# Nanobody substitutions against holo-[acyl-carrier-protein] synthase

The target was bacterial holo-[acyl-carrier-protein] synthase: MIHLSIETKKLKDIGKIQKEINDFFTKREQTENQITLAGKLAAKDAFLKGIGIEQPTDFYKKVEIDKMPSGRPFIRILDSNLSQQLSEYKISISISHTKEEAAAICIRYK

The starting nanobody, numbered sequentially along its chain, was: QVQLVESGGGLVQPGRSLRLSCAASGYTISNDDMAWYRQAPGKQRELVASIDDDGNAEYADSVKGRFTISRDNGKNTVYLQMNSLKPEDTAVYYCNVMFNGYWGQGTQVTVSS

A model of the two together, with the target as the first chain:
């Protein structure tokens, strides 16, 4: 079974995210520019929505968006309980940007 | 519990080779994408090479053509063959189960004359 989630973030809202960067991103993620951070946040929201997390605020730092050597993004689950719950699944993400928004797709499958 | 143990690091002269090993215990890696990261002093940890469960590998541009990642699922082990080593390859190398938070303690590689 394949589960798909889609989320977007408006680039105009990034200033607020930057002020609270420690609430949304790991230390490793915080070196990125605002466009990249918007994409990462969209990806985190797509992932968390897809697994039924009602209050994502407590989970943003339990996951990390990183890049393959090719530049292709992926999600790393830092929380051991969450990682074990999802151990049978593969998770794939894709991130894109326009001038106005960042969008992310999260696909979860076996 | 889950343990990843890296080995094979050391001090070598430029142009030489090293082979790193990462042995997993408490966790079967055969269905996971695996990675080697490295961290030089004062720098962020960077992804060097990855290998998926089918054996397809990707490499950072800085090591492409010199490093080869491989896996032996029967030994629950991942390898990094590092050829033509340069001083800029000096770092602590970490093994990682790519899509979760399992990391080894790292092994030091120092390339110096």
């Amino acid at each position: 079974m394949i589960h798909l989630s889609i989320e977007t973030k408006k680039l105009k809202d990034i200033g607020k995210i930057q002020k609270e960067i420690n609430d949304f991103f790991t230390k490793r993620e915080q070196t990125e520019n605002q466009i990249t951070l918007a994409g990462k946040l969209a990806a985190k929201d797509a992932f968390l929505k897809g697994i039924g997390i009602e209050q994502p605020t407590d989970f943003y730092k339990k996951v990390e968006i990183d890049k393959m050597p090719s530049g292709r993004p992926f999600i790393r689950i830092l929380d051991s309980n969450l990682s074990q719950q999802l151990s049978e699944y593969k998770i794939s993400i894709s991130i894109s940007h326009t001038k106005e928004e960042a969008a992310a797709i999260c696909i979860r499958y076996k | 519990q889950v343990q990843l143990v890296e080995s094979g690091g050391g001090l070598v002269q430029p142009g030489r080779s090293l082979r790193l090993s990462c042995a997993a215990s408490g966790y079967t890696i055969s269905n996971d994408d695996m990675a080697w990261y490295r961290q030089a002093p004062g720098k962020q940890r960077e992804l060097v090479a990855s290998i998926d469960d089918d054996g397809n590998a990707e490499y950072a541009d800085s090591v492409k053509g010199r490093f080869t990642i491989s896996r032996d699922n029967g030994k629950n082990t991942v390898y990094l063959q590092m050829n033509s080593l340069k001083p800029e390859d000096t770092a602590v190398y970490y093994c990682n189960v790519m899509f979760n938070g399992y990391w080894g303690q790292g092994t030091q590689v120092t390339v110096s004359s």

All structures and binding effects here were inferred by computation, not measured.

## Step 1: E58->K + F99->R

Binder E58, in CDR2, lay against target M68 and P69 and hydrogen-bonded to S70. In CDR3, F99 rested on target F74 and shared a backbone hydrogen bond with I77.

Computed against the starting design, the pair was strongly negative for binding and was dropped. No reliable pose emerged. Lysine cannot accept hydrogen bonds as glutamate does, so it may have broken the link to target S70.

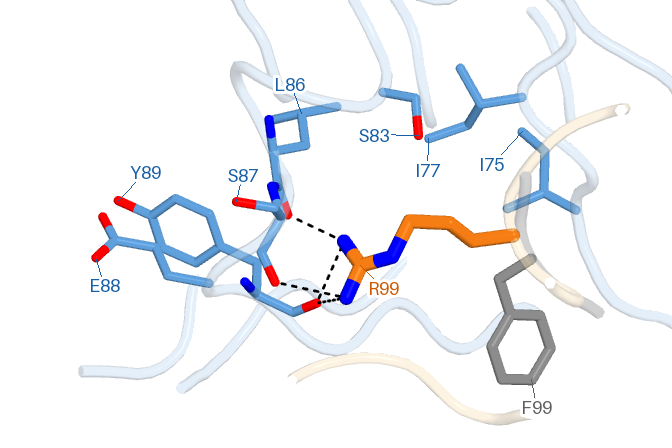
F99->R near target I77, L86 and Y89, with the old side chain gray, the new one orange and target residues blue. Throughout, dashed lines are the polar contacts of just the one model drawn; a bond that most other predictions lack is treated as absent in the text.

## Step 2: E58->D + Y59->W

This step shortened E58, the partner of target S70, and enlarged its CDR2 neighbor Y59, which only grazed target P69.

Had the binder taken on both, the predicted result would have been a large loss of binding. Its placement became uncertain. Aspartate kept the charge but perhaps could not reach target S70.

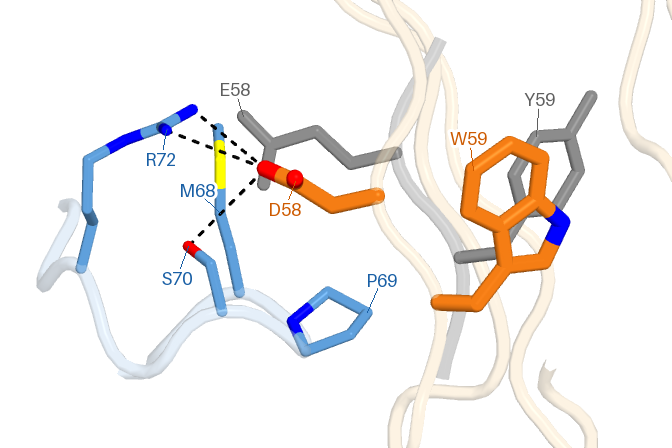
E58->D + Y59->W beside target M68, P69, S70 and R72.

## Step 3: E58->W + N100->G

Tryptophan replaced E58 beside the target's P69 and S70 loop. Glycine replaced CDR3 residue N100, which had brushed target R76, I77 and S83.

With these in place, modelled binding was far weaker than for the working design, and the contacts could not be assigned. A bulky ring may have fitted the loop poorly, while glycine may have loosened CDR3.

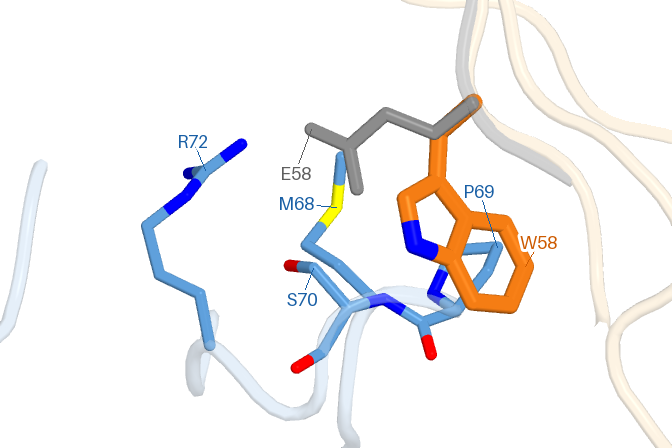
E58->W overlaid on the earlier pose, near target M68, P69 and S70.

## Step 4: S50->I + F99->L

CDR2 residue S50 had made glancing contact with target M68 and P69, while F99 leaned on target F74. Both became aliphatic.

This mutant's predicted binding was sharply diminished, with no dependable docking arrangement. Branched isoleucine could have crowded the target loop, although its effect could not be separated from the leucine's.

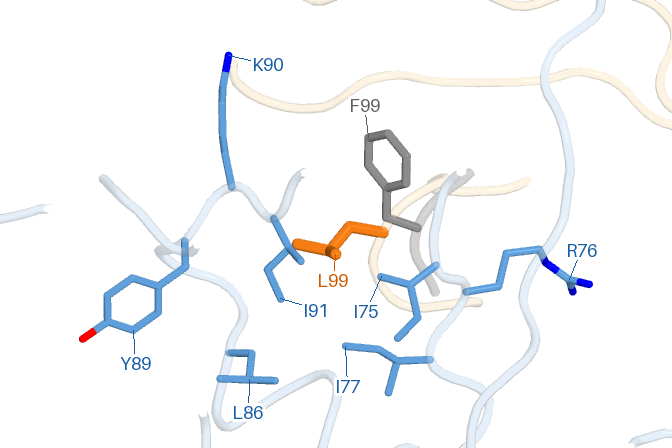
F99->L among target I75, I77, L86 and Y89.

## Step 5: N31->F + E58->D

CDR1 residue N31, at the fringe of target K90, became phenylalanine, and E58, bonded to target S70, again became aspartate.

The model estimated that the pair greatly diminished binding and gave no trustworthy complex. Aspartate had now fared badly with two different partners, suggesting that side-chain length mattered at binder position 58.

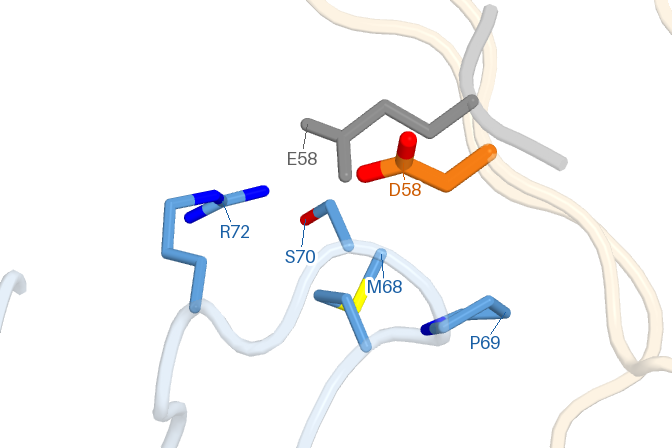
E58->D facing target M68, P69, S70 and R72.

## Step 6: D53->G + Y59->W

Glycine replaced D53, a CDR2 residue salt-bridged to target K90. Y59, lightly touching target P69, became tryptophan.

Together they likely left complex formation about unaffected, and the working design stayed as it was. G53 had no persistent target contact, and W59 still only skimmed P69. The salt bridge therefore looked dispensable here, as solvent-exposed ion pairs often are. The apparent tolerance of W59 also pointed toward E58->D as the problem in step 2.

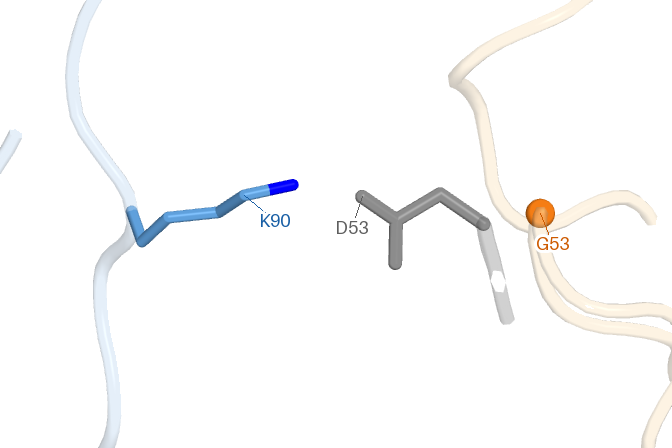
D53->G opposite target K90.

## Step 7: D53->Q + M98->D

D53, the partner of target K90, became neutral glutamine. CDR3 residue M98, nestled against target M68 and F74, became aspartate.

Compared with the working design, the computed effect on binding was strongly negative, and no credible pose remained. Since the charge at binder position 53 had seemed expendable, M98->D was the likelier cause. Stripping water from a carboxylate to set it against methionine and phenylalanine is costly.

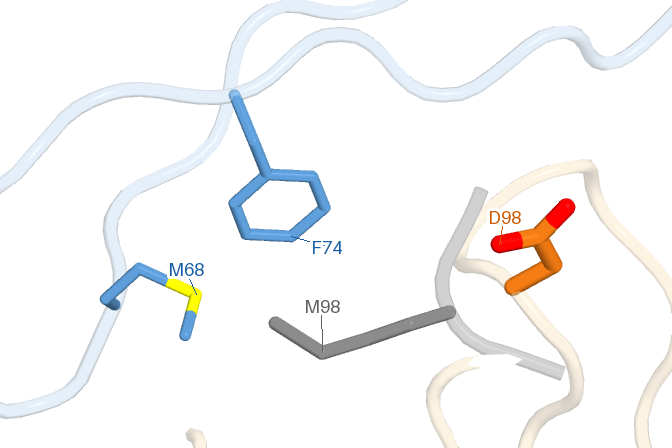
M98->D superimposed on the earlier pose, with target M68 and F74.

## Step 8: D53->L + N100->G

Leucine removed the D53 charge facing target K90. Glycine removed the N100 side chain, at a position in marginal contact with target R76, I77 and S83.

Adopting both would have cost the binder much of its predicted binding. The geometry was unresolved, but N100->G was shared with step 3. Extra flexibility there might have disturbed the adjacent backbone bond from binder residue 99 to target I77.

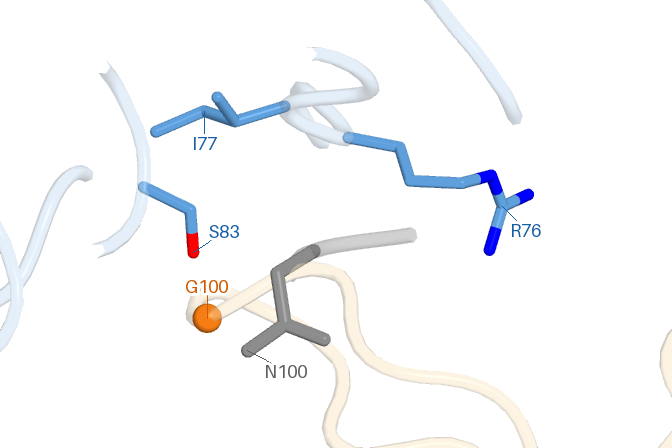
N100->G near target R76, I77 and S83.

## Step 9: S50->L + D53->F

Two polar CDR2 residues became hydrophobic: S50, just within reach of target M68 and P69, and D53, paired with target K90.

With both installed, binding was expected to be far weaker than for the working design. No clear pose formed. As in step 4, binder position 50 may have lacked room, and phenylalanine offered the target lysine no countercharge.

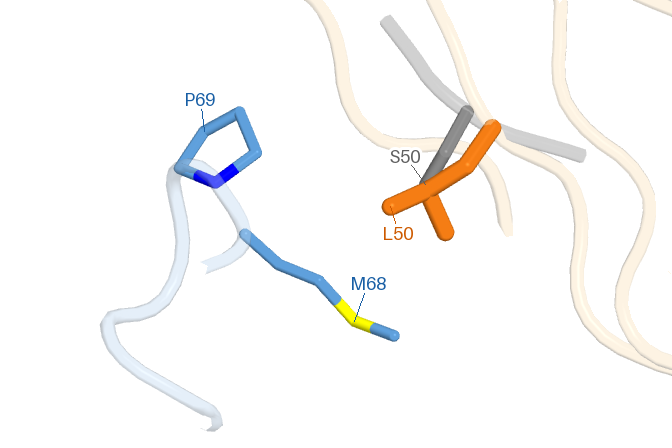
S50->L beside target M68 and P69.

## Step 10: D33->W + E58->L

CDR1 residue D33, which scarcely met target K90, became tryptophan. E58, lying along target M68, P69 and S70, became leucine.

For this mutant, computed binding was severely diminished, leaving no contacts to interpret. Leucine could not have kept the side-chain hydrogen bonds to target S70, and the tryptophan's bulk may have added to the damage.

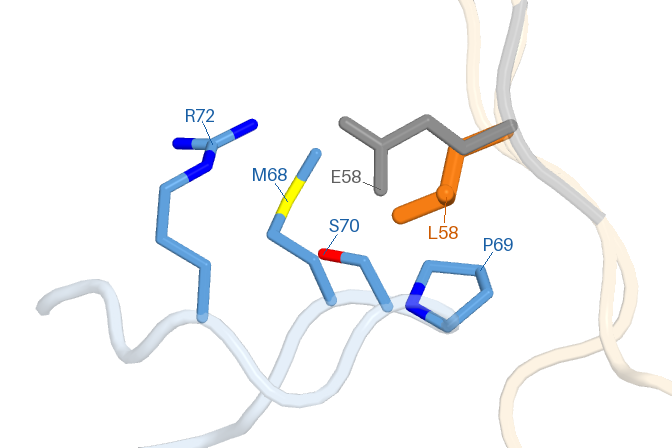
E58->L laid onto the earlier pose, by target M68, P69 and S70.

## Step 11: E58->I + F99->L

Isoleucine replaced the glutamate bonded to target S70, and leucine replaced the ring resting on target F74.

The model estimated a steep fall in binding and could not place the nanobody reliably. Every replacement of binder E58 had now accompanied a large loss. That suggested a need for both its reach and its carboxylate, although it was never changed alone.

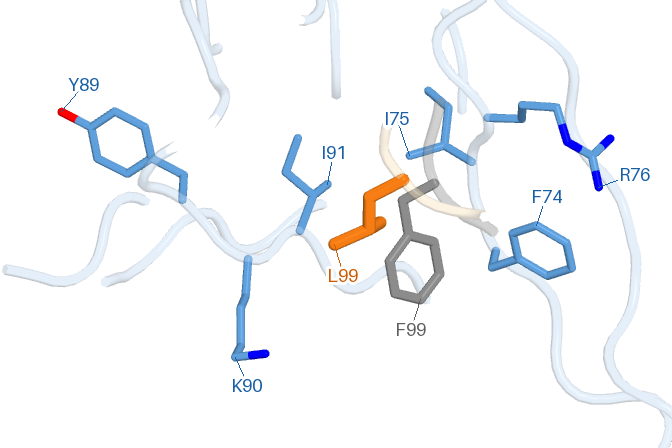
F99->L overlaid on the earlier pose, near target F74, I75 and Y89.

## Step 12: Y59->F + N96->R

Y59, on the edge of target P69, lost its hydroxyl. CDR3 residue N96, in faint contact with target R76, became arginine.

The pair likely disfavored complex formation by a wide margin, and its pose was indeterminate. Another aromatic had seemed acceptable at binder position 59, so suspicion fell on R96, a long cation brought close to a target arginine.

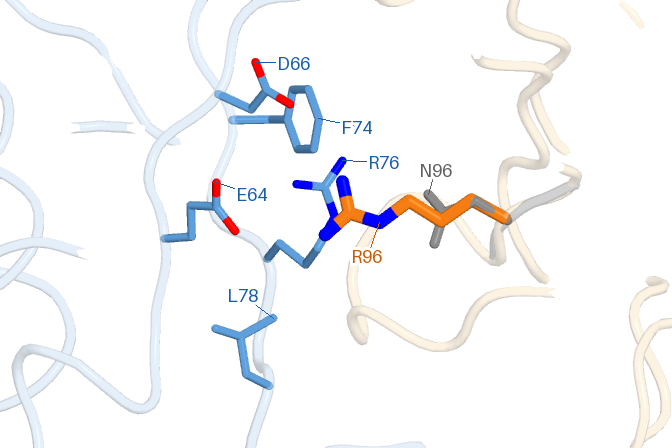
N96->R superimposed on the earlier pose, among target E64, D66, F74 and R76.

## Step 13: F99->S + N100->I

Serine replaced F99, which had contacted target F74 and I77. Isoleucine replaced N100, loosely adjoining target R76, I77 and S83.

Computed against the working design, this was heavily negative for binding, with no settled structure. Serine gave up most of the side chain's surface, and the branched neighbor may have strained the backbone pairing with target I77.

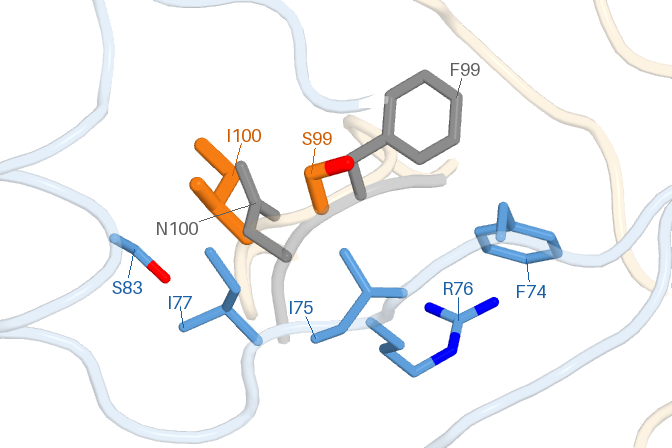
F99->S + N100->I alongside target F74, R76, I77 and S83.

## Step 14: Y59->G + N96->F

Y59, which grazed target P69, became glycine, while N96, which grazed target R76, became phenylalanine.

Taking on both would have brought a large predicted loss of binding. With no usable pose, contacts did not explain it. Glycine might have destabilized the nanobody locally, or phenylalanine might have crowded target R76.

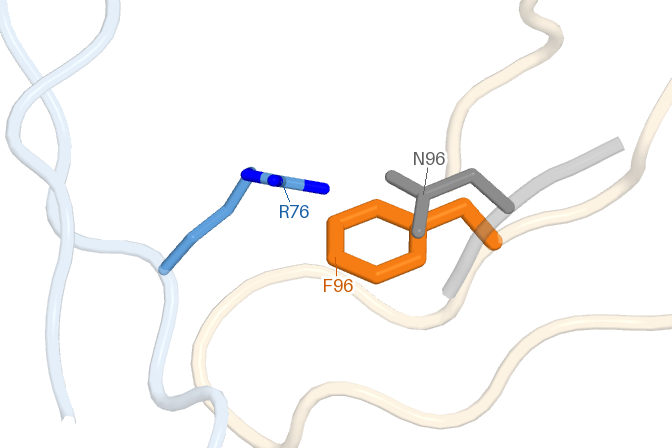
N96->F next to target R76.

## Step 15: N31->H + F99->R

The working design was still the starting sequence. Histidine replaced N31, which barely reached target K90, and arginine replaced F99, which sat on target F74 and bonded to the I77 backbone.

With these in place, predicted binding was far stronger, and the variant became the working design. H31 made no lasting target contact. R99 kept the backbone bond to target I77 and added hydrogen bonds to the backbones of L86 and Y89.

Arginine suits such a site, because its long side chain can donate hydrogen bonds to carbonyls left exposed where a helix ends. That made it the plausible driver, though neither substitution was isolated. Its presence in step 1 suggested that E58->K had masked a useful change.

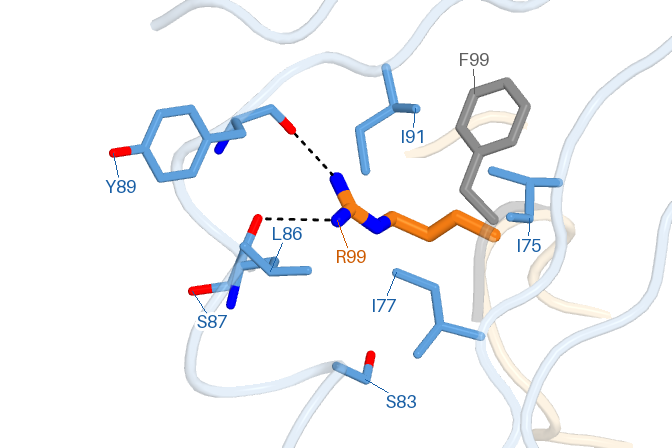
F99->R with target I77, L86, S87 and Y89.

## Step 16: N96->E + R99->Y

In the new working design, N96 hydrogen-bonded to target R76, and R99 bonded to the target backbone at I77, L86 and Y89. They became glutamate and tyrosine, respectively.

The mutant's modelled binding was greatly diminished, so it was discarded. No convincing pose emerged, but tyrosine probably could not reproduce arginine's spread of hydrogen bonds. Any attraction between E96 and target R76 was evidently insufficient, and like the other replacements there, glutamate may have been too large.

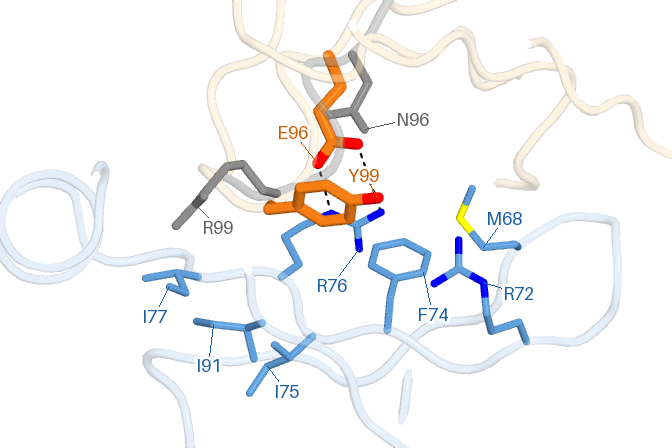
N96->E + R99->Y near target M68, F74, R76 and I77.

## Step 17: Y27->Q + D33->P

Both substitutions fell in CDR1, where neither Y27 nor D33 held a consistent target contact in the working design.

The pair likely favored complex formation and was kept, a clear gain though smaller than in step 15. The pose shifted, with Q27 settling against target S87 and P33 against target M68. Binder T28 gained contact with target S87 and E88, and H31 hydrogen-bonded to the E88 backbone. In exchange, framework residue Y37 lost its hydrogen bonds to target D66 and R76, and binder E58 left target M68.

Proline may have stiffened CDR1 while offering methionine a nonpolar surface, and the slimmer glutamine may have let the loop approach the target helix. Their contributions could not be separated.

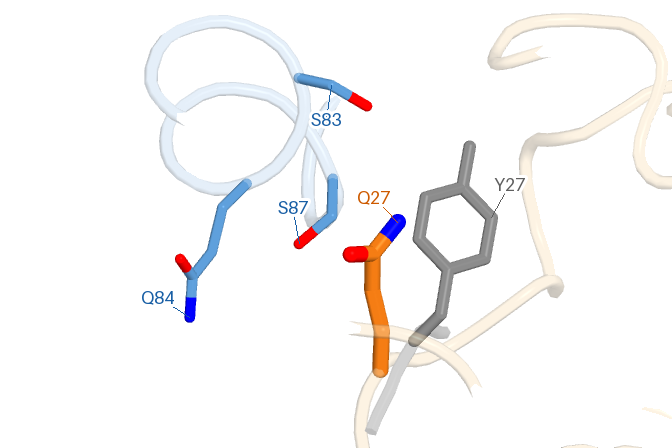
Y27->Q near target S83, Q84 and S87, with the old binder laid onto the new pose.

## The resulting design: Y27->Q + N31->H + D33->P + F99->R

The best design, with a confidently modelled interface and far better predicted binding than the start, was: QVQLVESGGGLVQPGRSLRLSCAASGQTISHDPMAWYRQAPGKQRELVASIDDDGNAEYADSVKGRFTISRDNGKNTVYLQMNSLKPEDTAVYYCNVMRNGYWGQGTQVTVSS

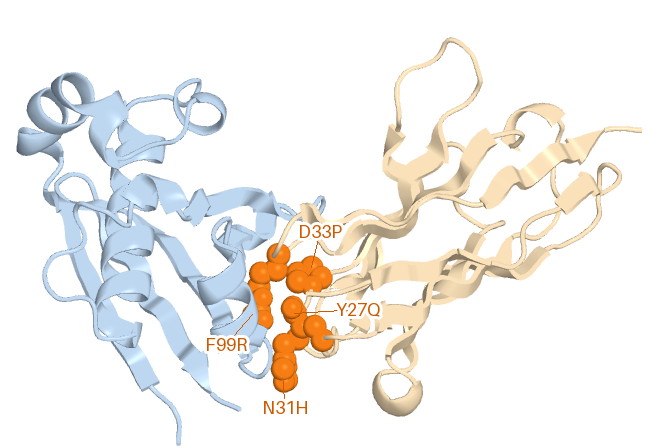
The whole final complex, with the target pale blue, the binder pale orange and side chains that differ from the start as orange spheres.

## What this target wanted from a binder

The predictions favored a CDR3 anchored by hydrophobic M98, against target M68 and F74, and by R99, bonded to the target backbone at I77, L86 and Y89. In CDR1, they favored polar Q27, T28 and H31 along target S87 to K90, with compact, nonpolar P33 on M68.

Target P69 was covered by framework L47, small S50 and E58, the last also touching target S70. Acidic binder residues D52, D53 and D54 formed salt bridges with the target's R72 and K90 patch, although D53 had seemed dispensable in the starting pose.

Because every step paired two substitutions, the warnings remained inferences. The predictions argued against replacing binder E58, enlarging S50 or N96, putting an acid at 98 or glycine at 100, and giving up the arginine at 99.